Designing a minibinder against a Desulfuromonadia nucleotidyltransferase domain protein

The target is a polymerase beta nucleotidyltransferase domain-containing protein from Desulfuromonadia.

Target sequence: MIDISPKHLEEVRKILRQQLPHALIWAFGSRVTAKASEGSDLDLVVHSPDDEALPLGRAREAFRDSNLPFTVELLDWATIPEHFRHEILKNYVVIFPSEIPENLAG

Starting binder sequence: MSEEEEIIEIAKELFRKYGSKFSENEKDMFYFIMNAVLAKLSGKGSKEEVIKYIEKRIKILEKQKESAPPEKQNPHLLEMLKEYLERLKQ

Folding the sequences together gives this model.
Amino acid sequence: MIDISPKHLEEVRKILRQQLPHALIWAFGSRVTAKASEGSDLDLVVHSPDDEALPLGRAREAFRDSNLPFTVELLDWATIPEHFRHEILKNYVVIFPSEIPENLAG
Amino acid sequence: MSEEEEIIEIAKELFRKYGSKFSENEKDMFYFIMNAVLAKLSGKGSKEEVIKYIEKRIKILEKQKESAPPEKQNPHLLEMLKEYLERLKQ
């Protein structure tokens, strides 16, 4: 369960679909642990299909240019320390992808 | 049926079998894994490359279980992926 409105979650997913269409994105931090205030960041970690770091600059720019009322922080799973990965695994929510791949739907 | 079509059809069959049991996290992780499989196939990847990728995904999920609470351990996705691997190695 993630502490953001359904409207804002869909805007986040729209940007992810446009900028990181092949990634797996987990939310962690205060929006997942029930400790968020209204201004709290949304903390996201990005997994690439091949477990390599992805260029995140365009996604960060898109979030900065959005009308979301909070900052979206993007981390790359491939580059964060292992102890931090273990902390994220204790409490995360998968937020993306949220749609069945087209080839599997048909 | 082409090799690509076979890979996709097995995945569809297994999603029909396991999908109603998936948590929301498992469903989204399955979509991620299948997006990666489809990308490999469109890049002229072989069935062997798909098999290796599924083996890798199983190892990652098994390792993540060690640090995850029970509700994040993905038991149905793991079972589906193991059956997928068996069918692909056919």
């Amino acid at each position: 369960m993630i502490d953001i409105s359904p409207k804002h979650l869909e805007e986040v997913r729209k940007i992810l679909r446009q900028q990181l269409p092949h990634a797996l994105i987990w939310a962690f931090g205060s929006r997942v642990t029930a400790k968020a205030s209204e201004g709290s960041d949304l903390d996201l970690v990005v997994h690439s299909p091949d477990d390599e770091a992805l260029p995140l600059g365009r996604a960060r720019e898109a979030f900065r240019d959005s009308n979301l009322p909070f900052t979206v922080e993007l981390l790359d799973w491939a580059t964060i320390p292992e102890h931090f990965r273990h902390e994220i695994l204790k409490n995360y929510v998968v937020i993306f992808p949220s749609e069945i791949p087209e080839n599997l739907a048909g | 049926m082409s090799e690509e079509e076979e890979i996709i059809e097995i995945a569809k069959e297994l999603f029909r079998k396991y999908g109603s049991k998936f948590s929301e996290n498992e469903k989204d992780m399955f979509y991620f894994i299948m997006n990666a499989v489809l990308a490999k196939l469109s890049g002229k990847g072989s069935k062997e490359e798909v098999i290796k990728y599924i083996e890798k995904r199983i190892k990652i999920l098994e390792k993540q279980k060690e640090s995850a609470p029970p509700e994040k351990q993905n038991p149905h996705l793991l079972e589906m992926l193991k059956e997928y691997l068996e069918r692909l190695k056919q």

Every structure and binding outcome described here is a computational prediction, not a measurement.

Round 1. I8F on the target: probable impairment. In the binder's first helix, I8 only grazes the target's N103 and L104. The larger phenylalanine rests against N103, but the binder's F15, further along the same helix, loses touch with target I100. The ring may be nudging the helix out of place. The starting design remains the best design so far.

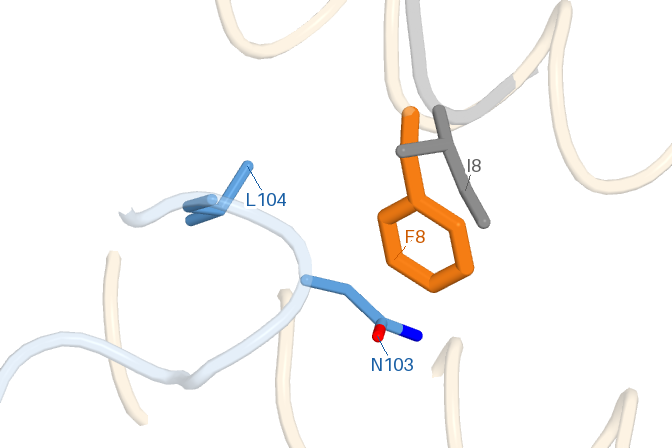
I8F beside target N103 and L104, with the old side chain in gray, the new one in orange and target residues in blue. In every panel, a dashed line is a polar contact in that particular model; the text follows the consensus of the predictions, so the two can differ.

Round 2. When introduced into this binder, A39S has essentially no predicted effect on binding. Neither alanine nor serine makes lasting contact with the target from this spot in the second helix, so the added hydroxyl presumably has little to act on. The swap is not kept.

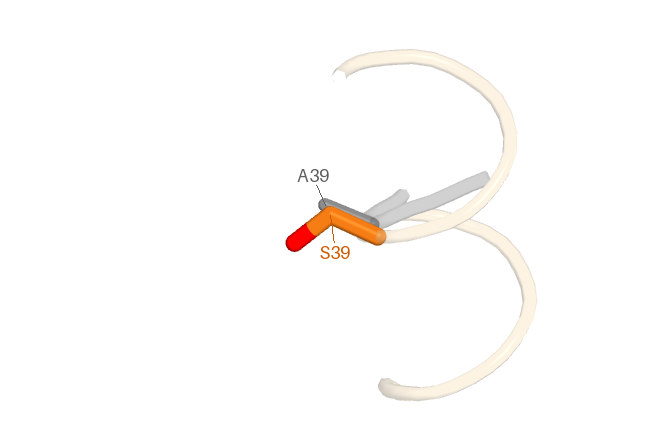
A39S, with no target residue near enough to be drawn.

Round 3. Our model estimates that N25H greatly diminishes binding. In the binder's second helix, N25 lies against V94 on a target strand and hydrogen bonds to its backbone. Histidine gives up both interactions and leans on target Y92, while the binder's M29 loses target W26, Y92 and V94. The bulkier ring probably cannot meet the strand the way a short amide does. N25 stays.

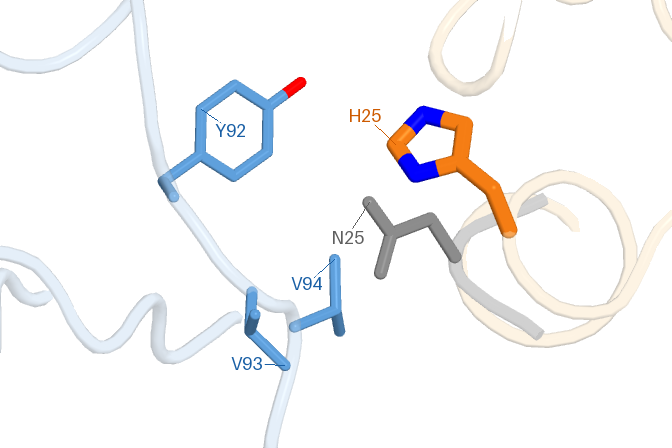
N25H beside target Y92, V93 and V94.

Round 4. Quick pass on M34L: the prediction is that it hurts binding. M34, in the binder's second helix, touches target L104, and leucine keeps that contact while adding P101. However, the binder's F15 trades target I100 for L104, and its Y31 loses target S98. A branched side chain in place of flexible methionine may shift how this stretch of the target settles onto the binder. The swap is dropped.

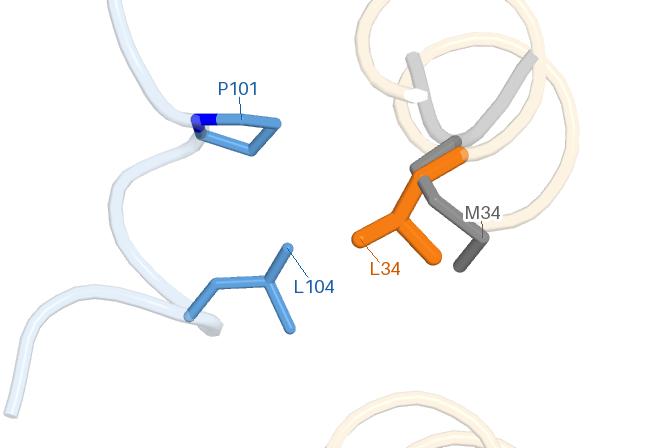
M34L beside target P101 and L104.

Round 5. Incorporating I8Y is expected to reduce affinity. Where isoleucine only brushes target N103 and L104, tyrosine sits against N103 and hydrogen bonds to it. That looks like a gain, so the contacts do not explain the result. Since phenylalanine also does worse, an aromatic ring may simply be too large here. I8 is retained.

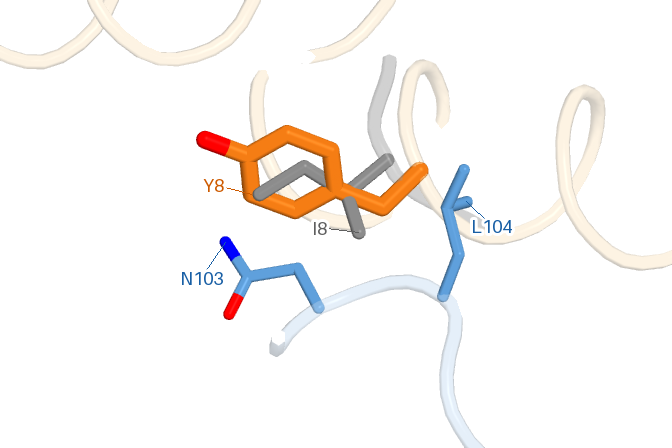
I8Y beside target N103 and L104.

Round 6. F15Y, Q64V and P69Y together on the target: probable severe impairment. Beforehand, the binder's F15 (first helix) touches target I100, Q64 (third helix) touches target L89, and P69 (the following loop) touches target K90. The variant cannot be placed reliably on the target, so there are no new contacts to compare. A hydroxyl added at a hydrophobic contact, a branched residue that suits helices less well, or the loss of a loop-stiffening proline could each contribute. None can be singled out, and none is kept.

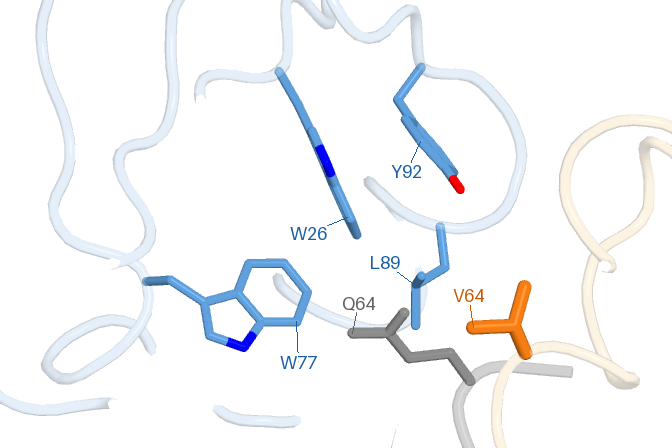
Q64V with target W26, W77, L89 and Y92, the variant overlaid on the earlier design's pose.

Round 7. When introduced together, N35G, A68F and P69R are predicted to impair binding severely. The binder's N35, in the second helix, had rested against target P101, while in the loop A68 had skimmed target L89 and P69 had met target K90. Again the binding pose is uncertain. Glycine can loosen a helix, phenylalanine needs far more room than alanine, and arginine puts a positive charge near the target's lysine. This round and the previous one both replace P69, but neither tests it alone. The starting design is still the best design so far.

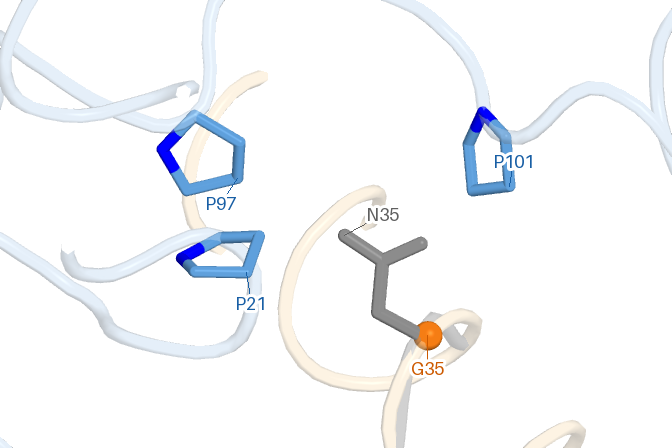
N35G with target P21, P97 and P101, the variant overlaid on the earlier design's pose.

Round 8. Our model estimates that Q64M, K65D and K72Q together boost binding. In the binder's third helix, M64 keeps glutamine's contact with target L89 and also reaches W26, hydrophobic neighbours that should suit methionine. Position 65 has no lasting target contact as either lysine or aspartate. In the loop, Q72 preserves lysine's contact and backbone hydrogen bond with target Y92, and also touches K90 and N91. Shedding a positive charge beside target K90 may help. The binder's N25 gains a hydrogen bond to the backbone of target Y92 as well. The credit cannot be divided among the three swaps, and all go into the new best design so far.

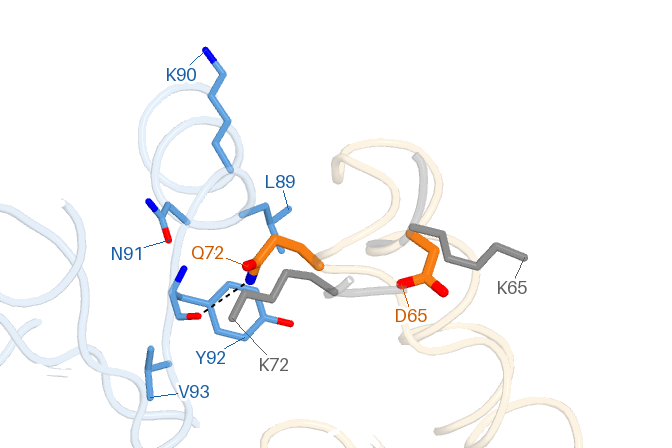
K72Q and K65D with target L89, K90, N91, Y92 and V93.

Round 9. Quick pass on M29T: it seems to help binding in the model. M29, in the binder's second helix, lies across target strand residues L24, W26, Y92 and V94, whereas threonine only grazes L24 and V94. Next door, the binder's D28 gains a contact with target P97. Although position 29 now touches less, a smaller side chain may let the helix seat more comfortably against the strands. M29T joins the best design so far.

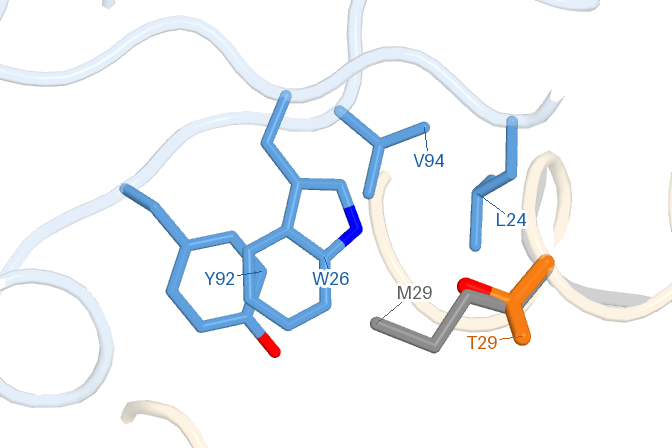
M29T beside target L24, W26, Y92 and V94.

Round 10. Incorporating T29Y is expected to reduce affinity sharply. Tyrosine turns threonine's light touch on target L24 and V94 into firmer contact with L24 alone. Meanwhile, the binder's Q72 loses a hydrogen bond to the backbone of target Y92, and its I8 loses target N103. Threonine does better than methionine and far better than tyrosine, which suggests that space here is tight. T29 stays.

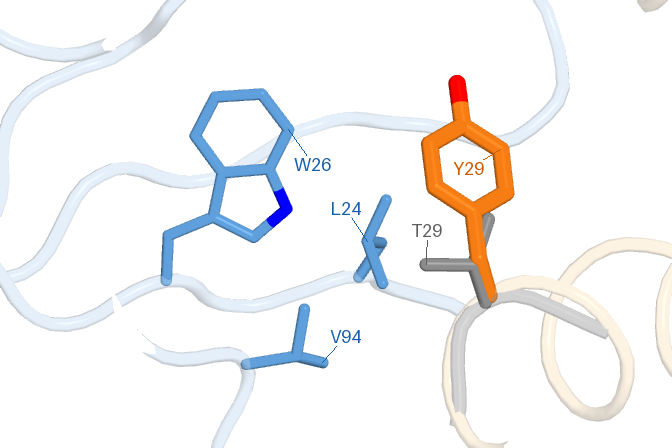
T29Y beside target L24, W26 and V94.

Round 11. N25Y, F32V and Q72F together on the target: probable severe impairment. The binder's N25 and Q72 had hydrogen bonded to the target backbone at V94 and Y92, respectively. Its F32, in the second helix, had nestled among target A23, L24, S48, P49 and P97. No dependable pose emerges for the variant. It replaces two amides with bulky rings and shrinks a well-surrounded ring to valine, and any of these changes could be responsible. All three are discarded.

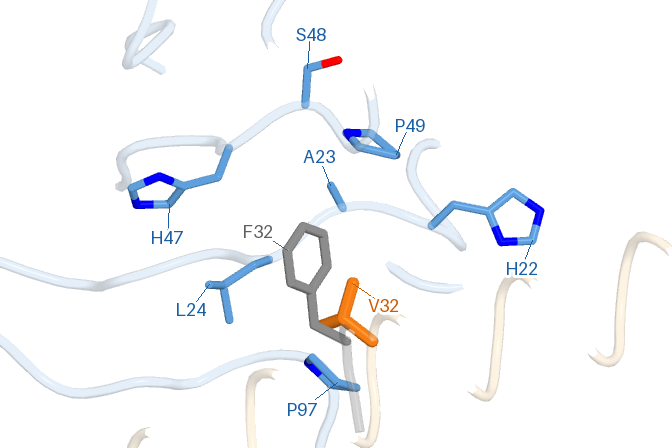
F32V with target H22, A23, L24, H47, S48, P49 and P97.

Round 12. When introduced into this binder, N25Q is predicted to impair binding. Asparagine touches target V93 and V94 and hydrogen bonds to the V94 backbone. Glutamine, one carbon longer, still touches V94 but moves its hydrogen bond to target Y92, which it also lies against. The binder's Y31 loses target P97, and its I8 loses target N103. The length of the side chain appears to matter even when the amide is preserved, and N25 is retained.

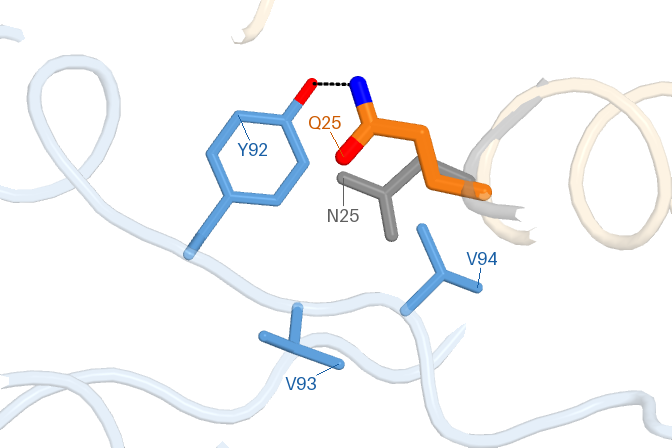
N25Q beside target Y92, V93 and V94.

Round 13. Our model estimates that Y31H greatly diminishes binding. From the binder's second helix, Y31 stretches along the target loop formed by P97, S98, E99, I100 and P101. The smaller, more polar histidine holds only I100 and P101. The binder's I8, F15 and D28 also lose target N103, I100 and P97, respectively. Tyrosine's broad ring probably holds this loop where other binder residues can reach it. Y31 stays.

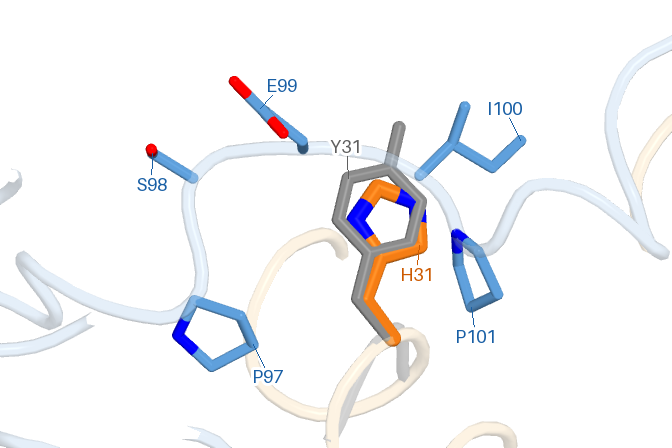
Y31H beside target P97, S98, E99, I100 and P101.

Round 14. Quick pass on K12L: it seems to hurt predicted binding badly. K12, in the binder's first helix, lies against target L104. Leucine might look like a natural partner for another leucine, yet the model cannot settle on a pose for the variant. Lysine's long, flexible chain or its charge may be needed, but that one contact does not explain so large a drop. The swap is dropped.

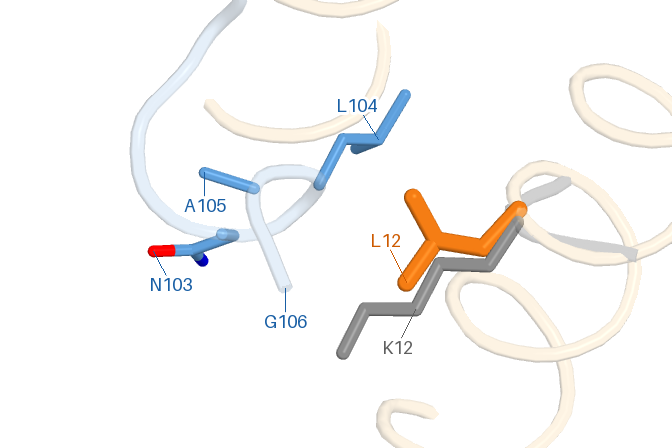
K12L with target N103, L104, A105 and G106, the variant overlaid on the earlier design's pose.

Round 15. Incorporating N25E is expected to reduce affinity sharply. Asparagine had touched target V93 and V94 and hydrogen bonded to the V94 backbone, and with glutamate there is no trustworthy pose. Glutamate shares glutamine's extra length, carries a negative charge and cannot normally donate a hydrogen bond to a backbone carbonyl. Taken with the histidine and glutamine results, this suggests the site favors a short, neutral amide. N25 is kept.

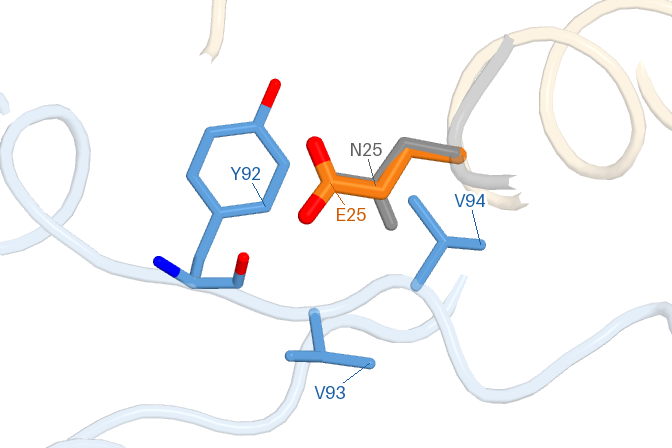
N25E with target Y92, V93 and V94, the variant overlaid on the earlier design's pose.

Round 16. D28G on the target: probable improvement. D28, in the binder's second helix, presses against target V94 and P97, while glycine only skims those two and L24. The binder's I8 loses target N103, so that contact appears dispensable. No added contact accounts for the gain. Removing a charged group from beside hydrophobic residues, or simply making room, may outweigh glycine's usual cost in a helix. D28G is carried forward.

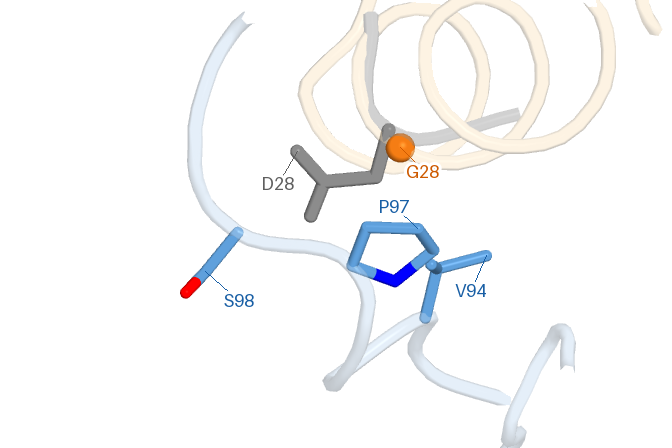
D28G beside target V94, P97 and S98.

The best design overall carries D28G, M29T, Q64M, K65D and K72Q. It is predicted to bind far better than the starting design, and its interface is modelled with confidence.

Final binder sequence: MSEEEEIIEIAKELFRKYGSKFSENEKGTFYFIMNAVLAKLSGKGSKEEVIKYIEKRIKILEKMDESAPPEQQNPHLLEMLKEYLERLKQ

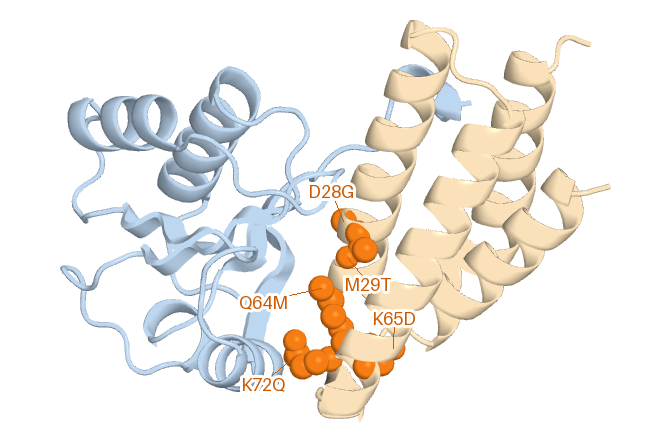
The whole final complex, with the target in pale blue, the binder in pale orange and the side chains that differ from the start as orange spheres.

Against this target, the predictions favor a second helix with small residues facing the strands and large rings beside them. Binder position 25 does best as asparagine, which in the final design hydrogen bonds to the backbone of target Y92 and V94. Positions 28 and 29 do best as glycine and threonine. Y31 covers the target loop from P97 to P101, and F32 sits among target H22, A23, L24, S48, P49 and P97, though F32 is never swapped alone. Near target L104, the predictions prefer the binder's original I8, K12 and M34.

Further along the binder, hydrophobic M64 meets target W26, W77 and L89, and the amide-bearing Q72 hydrogen bonds to the backbone of target Y92. These two are supported only as a set with D65. The binder's K56 and R57 form salt bridges with target D51, and its Y53 and R57 hydrogen bond to the backbone of target P49, but no round tests them.

The predictions disfavor aromatic rings at binder position 8, tyrosine at 29, longer, bulkier or charged replacements at 25, histidine at 31, and leucine at 12 or 34. They also caution against adding contacts for their own sake: a new hydrogen bond at position 8 comes with weaker predicted binding, while trimming positions 28 and 29 strengthens it.